Side-chain substitutions in an antibody Fv against a Seminavis robusta protein

The target was Phase kinase-associated protein 1, or possibly one domain of it: MAESGVVNLESREGECFEVPVKVARLSQMIDEMFDEDEDMEDKKVPLPNVSADVLRKVIAFGKHYQEEQMTPIQTPLKSSNIDDLVQKWYAEFVDLPQKQLFELVAAANYLNIKPLLDLTVLAVSILIKGKSAGELREIFNVTSDAADGEGDAAAAGNADGDN

The starting Fv, numbered sequentially along each chain, was: VH: QVQLVQSGAEVKKPGSSVKVSCKASGDTINNYIFSWVRQAPGQGLEWMGGINPIFDYINYAPKFQDTVTITADKSTNTVYMEMRSLRSEDTAVYYCASDDTLSIVTVAFDPWGQGTLVTVSS VL: QSALTQPASVSGSPGQSITISCTGTSSDIGFGDSVSWYQQHPGKAPKLMIFDVSKRPSGVSNRFSGSKSGNTASLTISGLQVEDEADYYCSSELENEPAVVFGGGTKLTVL

Folding the sequences together gives this model.
Amino acid sequence: MAESGVVNLESREGECFEVPVKVARLSQMIDEMFDEDEDMEDKKVPLPNVSADVLRKVIAFGKHYQEEQMTPIQTPLKSSNIDDLVQKWYAEFVDLPQKQLFELVAAANYLNIKPLLDLTVLAVSILIKGKSAGELREIFNVTSDAADGEGDAAAAGNADGDN
Amino acid sequence: QVQLVQSGAEVKKPGSSVKVSCKASGDTINNYIFSWVRQAPGQGLEWMGGINPIFDYINYAPKFQDTVTITADKSTNTVYMEMRSLRSEDTAVYYCASDDTLSIVTVAFDPWGQGTLVTVSS
Amino acid sequence: QSALTQPASVSGSPGQSITISCTGTSSDIGFGDSVSWYQQHPGKAPKLMIFDVSKRPSGVSNRFSGSKSGNTASLTISGLQVEDEADYYCSSELENEPAVVFGGGTKLTVL
Repeated sequence: MAESGVVNLESREGECFEVPVKVARLSQMIDEMFDEDEDMEDKKVPLPNVSADVLRKVIAFGKHYQEEQMTPIQTPLKSSNIDDLVQKWYAEFVDLPQKQLFELVAAANYLNIKPLLDLTVLAVSILIKGKSAGELREIFNVTSDAADGEGDAAAAGNADGDN
Repeated sequence: QVQLVQSGAEVKKPGSSVKVSCKASGDTINNYIFSWVRQAPGQGLEWMGGINPIFDYINYAPKFQDTVTITADKSTNTVYMEMRSLRSEDTAVYYCASDDTLSIVTVAFDPWGQGTLVTVSS
Repeated sequence: QSALTQPASVSGSPGQSITISCTGTSSDIGFGDSVSWYQQHPGKAPKLMIFDVSKRPSGVSNRFSGSKSGNTASLTISGLQVEDEADYYCSSELENEPAVVFGGGTKLTVL
């Protein structure tokens, strides 16, 4: 059997992505929907808090995770170099502009995807280490814009929930 | 939208420790910054420190840096403040308070917990 | 003493306006726009009345207003009511630390 079918994930903008059920169920939020409804295959799951660009990255993460699971991140951290802490693919995956990184944190938190949250939080923790109060204000101001999620870059001031 | 309920009053001896809990409901603590603020009898409000739980980023006021530990437990949606080496001067009501912004600086505390009286006496 | 200076007490009659001052330095009140005001009735937790200098949370009467000039912030309560009798605290962020400082508090008496 079964290979599971697919589920359609709908971004905040209304763009739909056909995703293997195994990949989608990496999200505990989505996994619980399947536990409650046996007929979830081929159904559309709206994700109003996740942009299409972010959802593509989430799906790419989930597909790779099925092939090579991420090594658990050890604490306390033995290095500030992310290449020493996770496998190469995962280190490259979070080598992103700050805005996109904070958007992934918000999406991983919303979708409850623990390995993605652990990875993106690690990347942010390295980013903020040793920063001054002024630098931190600038970094987290980008976070506020990213979490709004409503409207694209042109309307970035509308929903201010990302922090 | 988030609601904060603190642990009950405590009576402690000088030199001991206390750990006060602040349980959040209605939303995940990952979406908020939390602060601990104390108020000695007849005195004003004093900021002790704060935590951004999603990043485990913690700041303390210098006065409390050596005696206070602030932590968060995401699995129980609870923030904690532990104060060590208690003195009678540490008798106070201890409040947790939150802000719904994801930053490391919170300046608009809403809501507040109900407060926890900690009495330190021989 | 606290880093922010407030008068120990102010008083007014019902229907009047009163102003409570909060004076700091260029490194707190004078830095940025992160001034808040809290009302505290006896035995209760503080309640946020004003944030970001002049903004009111949902549910706070428009009788409460805030402003700032230089290193001094002000809370103005117009149309004073007996229920406004409480302690009032200001707060500010600090320029050089990700931290907050409170004023010493002001007791408002409504006569």

The site was largely helical. Heavy Ile54, Phe55, Tyr57 and Ile104 covered a hydrophobic surface running from target Phe102 to Phe140. Heavy Asn30 and Asn31 hydrogen-bonded to target Asn109, while light Glu93 formed a salt bridge with target Arg137. All structures and outcomes here came from prediction rather than measurement.

With heavy T28M in CDR-H1, binding was expected to be severely compromised. Thr28 had only grazed target Asn109, yet the methionine variant could not be placed reliably. So slight a contact did not explain the loss.

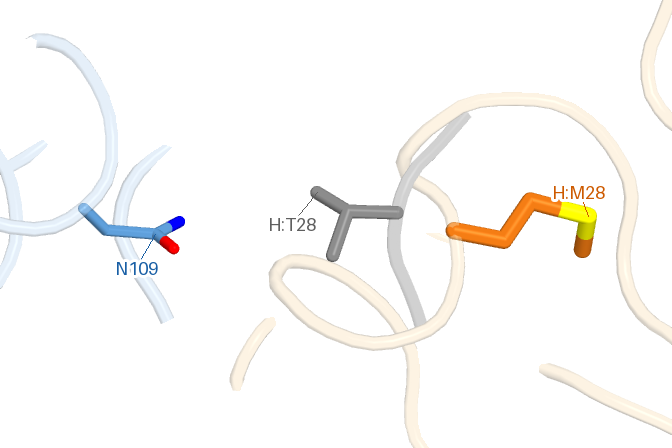
Heavy T28M is overlaid on the parent pose near Asn109, with the old side chain gray, the new one orange and target residues blue. These views use one predicted model apiece and draw its polar contacts as dashes; the text follows the consensus of the predictions, so the two can differ.

Heavy F55L in CDR-H2 was predicted to be far worse than the parent sequence. Phe55 had lain against target Phe102, Val105, Val121, Val124 and Phe140. Leucine kept only Val124 and Phe140, and heavy Asn30 lost its hydrogen bond. The broad hydrophobic surface apparently needed the larger ring.

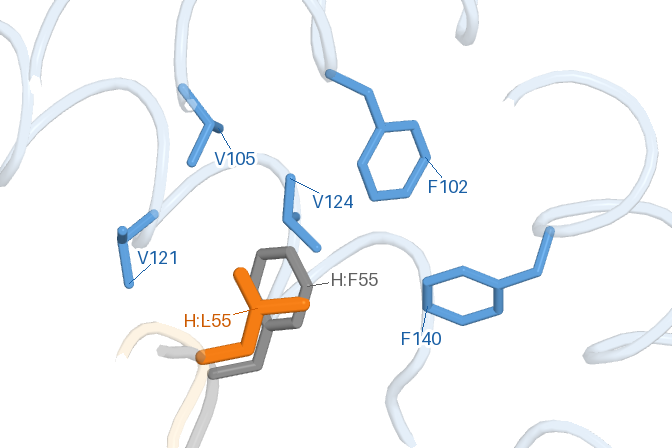
Heavy F55L is shown with target Phe102, Val105, Val121, Val124 and Phe140.

Light P98L in CDR-L3 was predicted to strengthen binding. Proline had just brushed target Ala133, whereas leucine rested against both Ala133 and Leu136, and light Glu97 gained a backbone hydrogen bond to target Arg137. Longer aliphatic reach and a freer backbone may both have helped. This variant became the parent sequence.

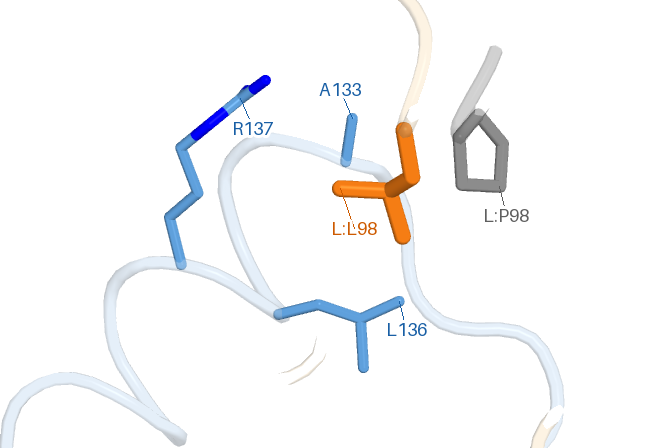
Light P98L is shown with target Ala133, Leu136 and Arg137.

Heavy I54L together with heavy D99W was expected to impair binding greatly. Ile54 had contacted target Asn109 and Leu117, while Asp99 in CDR-H3 had no stable partner. No dependable complex emerged, and neither substitution could be blamed alone.

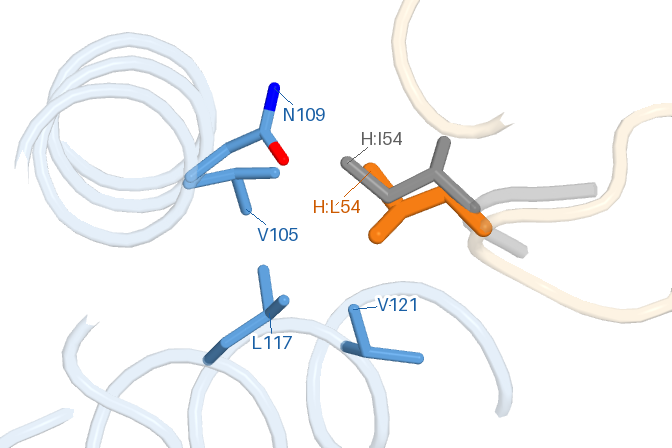
Heavy I54L is overlaid on the parent pose near target Val105, Asn109, Leu117 and Val121.

Heavy D99W with heavy D100K was predicted to be better than the parent sequence. Neither aspartate had engaged the target steadily; Trp99 now grazed target Ala154, and Lys100 grazed Asp152. As the pose shifted, heavy Leu102, Ser103 and Val105 met target Ala106, Phe140 and Arg137, respectively. Reseating CDR-H3 and shedding negative charge near an acidic tail were plausible causes. Both substitutions were carried forward.

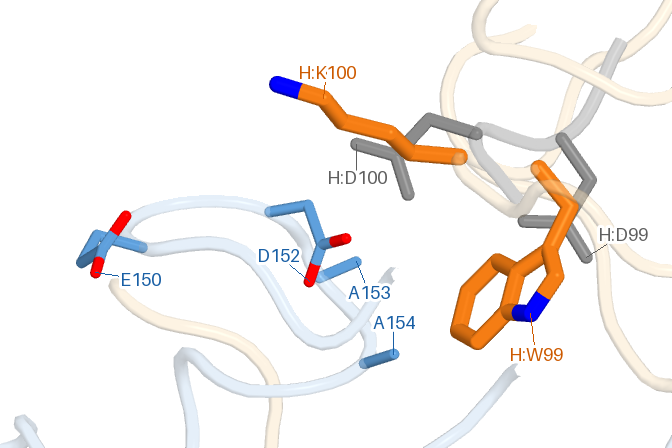
Heavy D99W and D100K are shown with target Glu150, Asp152, Ala153 and Ala154.

The effect of heavy V105I with light L94W was a predicted weakening of binding. Isoleucine preserved valine's contact with target Arg137, but tryptophan lost the backbone hydrogen bond that Leu94 had made to it, and light Phe31 also disengaged. This suggested a disturbed light loop, although the substitutions were not separated.

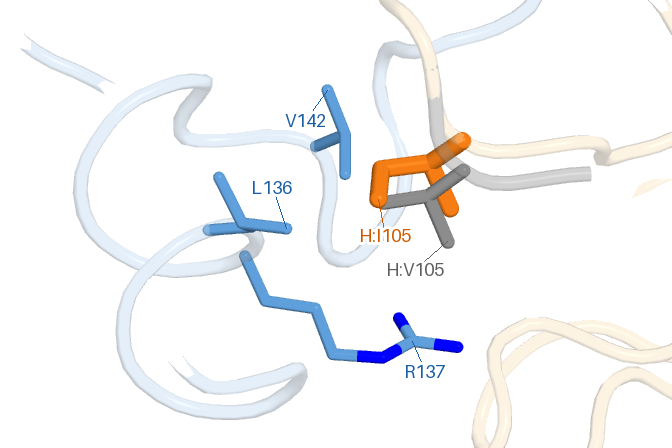
Heavy V105I is shown with target Leu136, Arg137 and Val142.

With heavy I104Y, modelled binding was badly compromised. Tyrosine still met target Leu136 and Phe140, but the pose moved: heavy Lys100 settled against target Ala154, and heavy Val105 left Arg137. The larger, more polar side chain may have fitted poorly where isoleucine had sufficed.

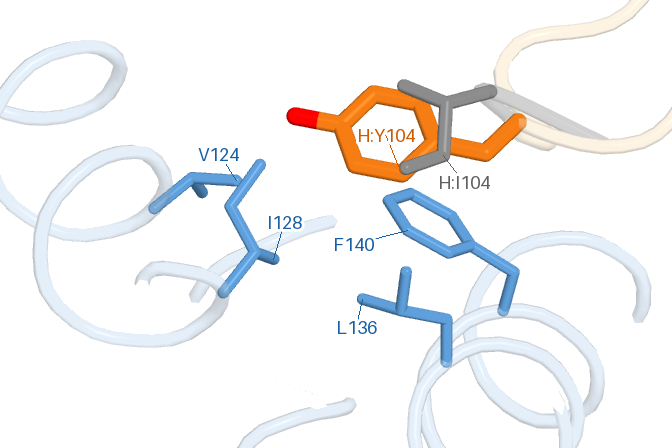
Heavy I104Y is shown with target Val124, Ile128, Leu136 and Phe140.

Heavy W99D, S103F and D110G together were predicted to be worse than the parent sequence. Phe103 kept serine's contact with target Phe140 and added Ser144, while Asp99 and Gly110 had no steady partners. Heavy Leu102 and Val105 lost their contacts, so the extra local packing seemingly failed to offset a displaced CDR-H3.

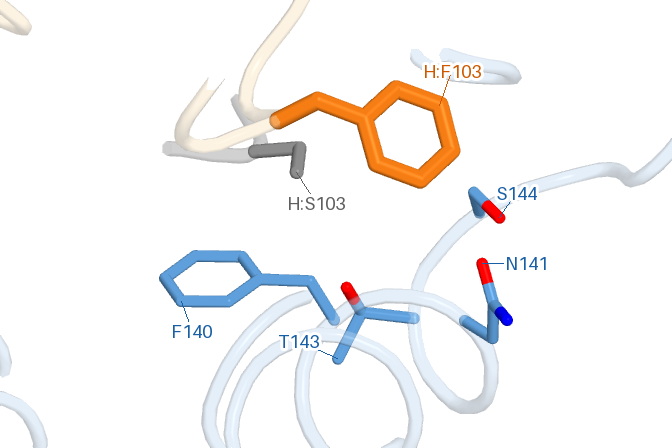
Heavy S103F is shown with target Phe140, Asn141, Thr143 and Ser144.

Heavy I54R with light R56S and E95P was predicted to weaken binding greatly. The variant could not be positioned with confidence. Arginine put charge where Ile54 had met target Leu117, and proline constrained a backbone that had bonded to target Arg137. Either could have mattered, as could the loss of light Arg56, despite its lack of steady contact.

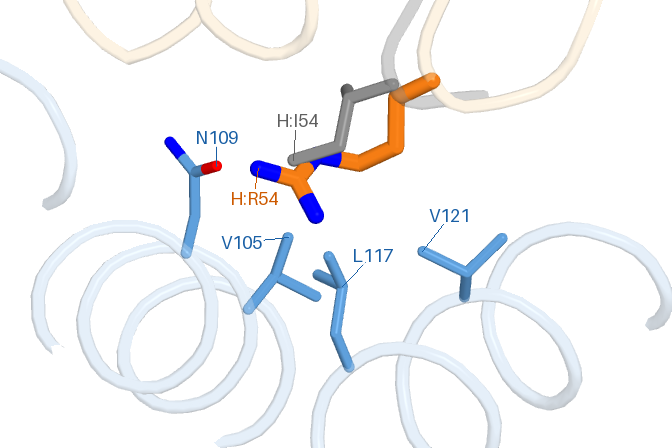
Heavy I54R is overlaid on the parent pose near target Val105, Asn109, Leu117 and Val121.

Heavy S103G with light F31L was expected to compromise binding. Glycine scarcely reached target Phe140, and leucine lost the contact that the CDR-L1 phenylalanine had made with Arg137. Heavy Val105 also left Arg137, while heavy Tyr57 moved from target Ile128 to Leu136. Both smaller side chains plausibly left gaps.

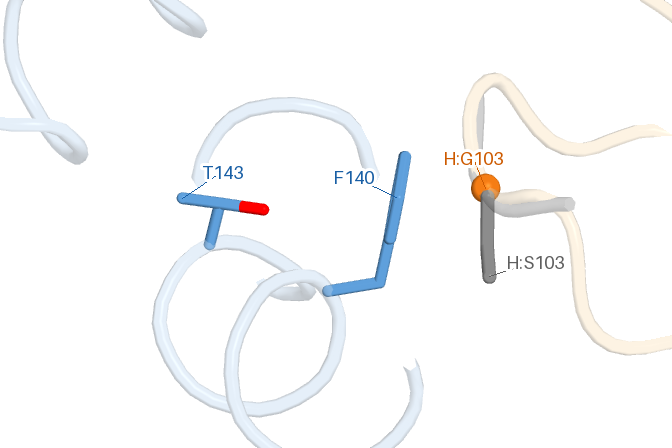
Heavy S103G is shown with target Phe140 and Thr143.

Heavy N31Y was predicted to be far worse than the parent sequence. Tyrosine lay against target Asn109 without asparagine's hydrogen bond. Heavy Phe55 lost target Val121, and light Glu95 and Glu97 lost their bonds to Arg137, suggesting that bulk at one edge had tilted the whole interface.

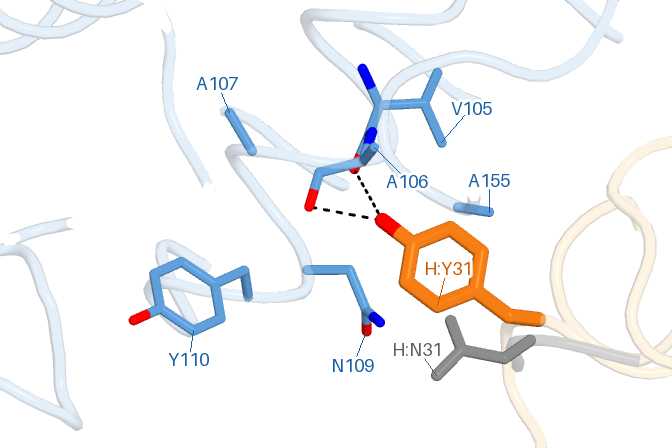
Heavy N31Y is shown with target Asn109 and nearby Val105, Ala106 and Tyr110.

The effect of light F31D with light L98W was a large predicted weakening of binding. Aspartate lost the ring's contact with target Arg137 and formed no salt bridge in return. Leu98 had by then been touching target Ala133, Leu136 and Arg137, but tryptophan kept only Ala133. The backbone bonds from light Leu94 and Glu95 also disappeared, so either substitution may have loosened the hold on the arginine.

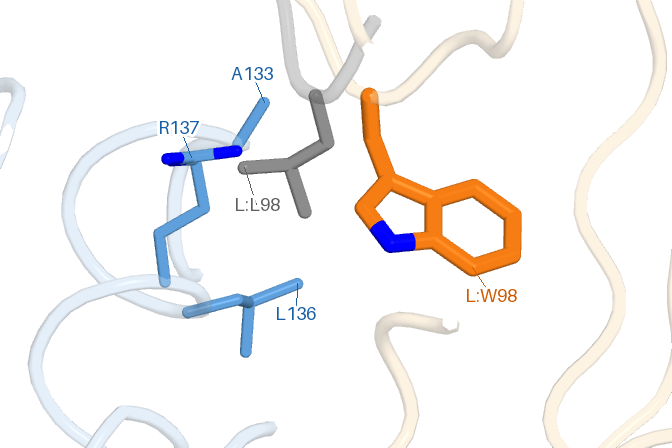
Light L98W is shown with target Ala133, Leu136 and Arg137.

With light L98Y alone, binding was expected to suffer greatly. Tyrosine retained target Ala133 and Leu136 and even hydrogen-bonded to the Ala133 backbone, but it lost Arg137 as the pose shifted. Leucine's shape apparently mattered more than an added polar bond.

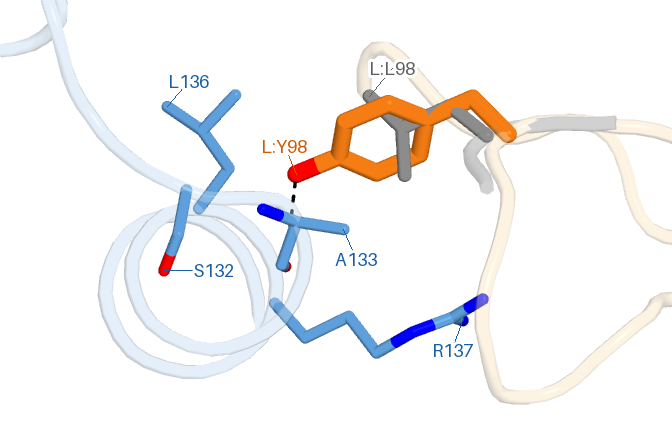
Light L98Y is shown with target Ser132, Ala133, Leu136 and Arg137.

Heavy N30R and I54L with light D52V were predicted to be better than the parent sequence. Arg30 kept the hydrogen bond to target Asn109 and added one to its backbone. Leu54 retained target Leu117 and exchanged Asn109 for Val121, plausibly a better hydrophobic match. Light position 52 had no stable contact before or after. Credit could not be divided, and the earlier poor result with I54L evidently depended on context. All three were carried forward.

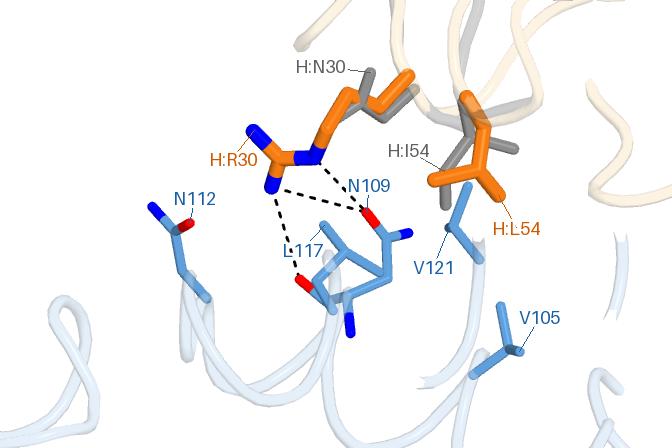
Heavy N30R and I54L are shown with target Val105, Asn109, Asn112, Leu117 and Val121.

Light S58N in CDR-L2 left predicted binding about the same. Serine had no steady partner, and asparagine merely skimmed target Ala156, Gly157 and Asn158. This probably flexible tail seemed to offer little grip, and Ser58 was kept.

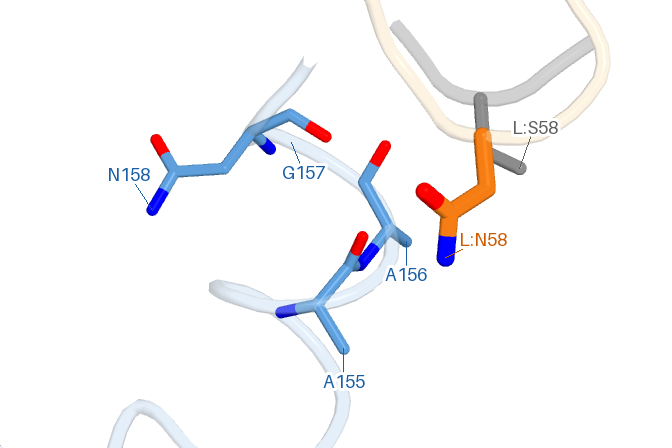
Light S58N is shown with target Ala155, Ala156, Gly157 and Asn158.

Heavy P53H with heavy K100S was expected to compromise binding severely. Neither original residue had a steady target contact, yet no reliable complex was obtained. Proline may have shaped CDR-H2, or lysine may have complemented the acidic tail, but the contacts could not settle this.

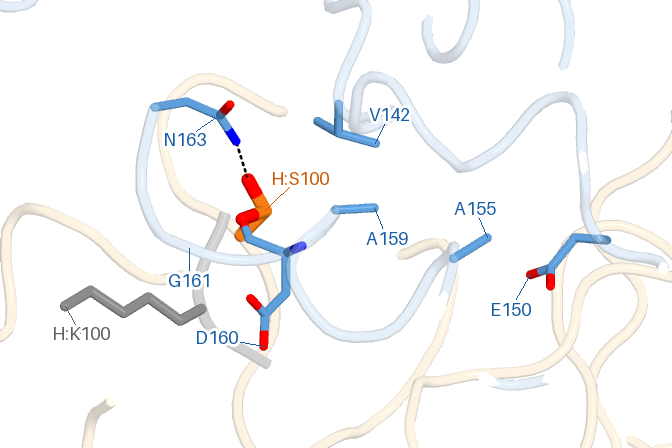
Heavy K100S is overlaid on the parent pose near target Val142, Glu150 and Asp160.

Heavy R30N with heavy I104P was predicted to be worse than the parent sequence. Asparagine only brushed target Asn109 and Leu117, without arginine's hydrogen bonds. Proline kept target Phe140 but lost Leu136, and heavy Phe55 left target Val105. Either shortened side chain could have accounted for the decline.

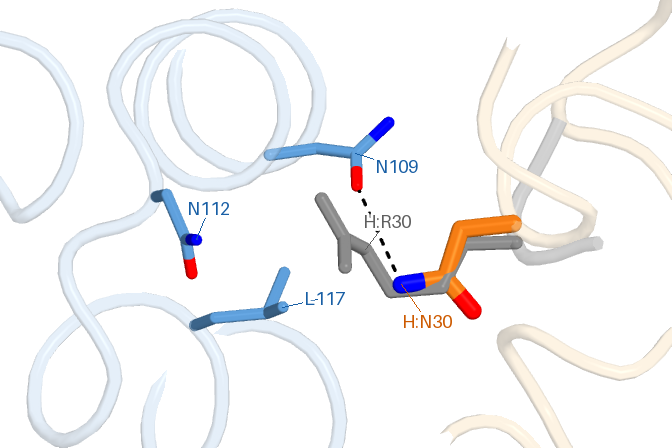
Heavy R30N is shown with target Asn109, Asn112 and Leu117.

The best design therefore carried heavy N30R, I54L, D99W and D100K with light D52V and P98L. Its interface was modelled confidently, and it was predicted to bind far better than the starting Fv: VH: QVQLVQSGAEVKKPGSSVKVSCKASGDTIRNYIFSWVRQAPGQGLEWMGGINPLFDYINYAPKFQDTVTITADKSTNTVYMEMRSLRSEDTAVYYCASWKTLSIVTVAFDPWGQGTLVTVSS VL: QSALTQPASVSGSPGQSITISCTGTSSDIGFGDSVSWYQQHPGKAPKLMIFVVSKRPSGVSNRFSGSKSGNTASLTISGLQVEDEADYYCSSELENELAVVFGGGTKLTVL

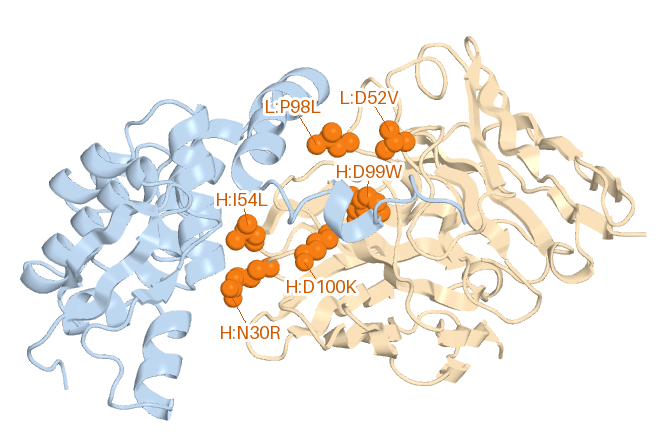
The final complex is shown with the target pale blue, the binder pale orange and the substituted side chains as orange spheres.

For this target, the predictions favored a hydrophobic center held between polar anchors. The center was best served by the aromatic ring of heavy Phe55 and by aliphatic side chains at heavy 54, heavy 104 and light 98. At one edge, heavy Arg30 and Asn31 supplied hydrogen bonds to target Asn109. At the other, target Arg137 was held by light Glu93, the CDR-L3 backbone, light Phe31 and Leu98, and heavy Val105. Tryptophan and lysine at heavy 99 and 100 were favored as a pair over aspartates. The changes to avoid were leucine at heavy 55, tyrosine at heavy 31, heavy 104 or light 98, methionine at heavy 28, and combinations that loosened the hold on Arg137.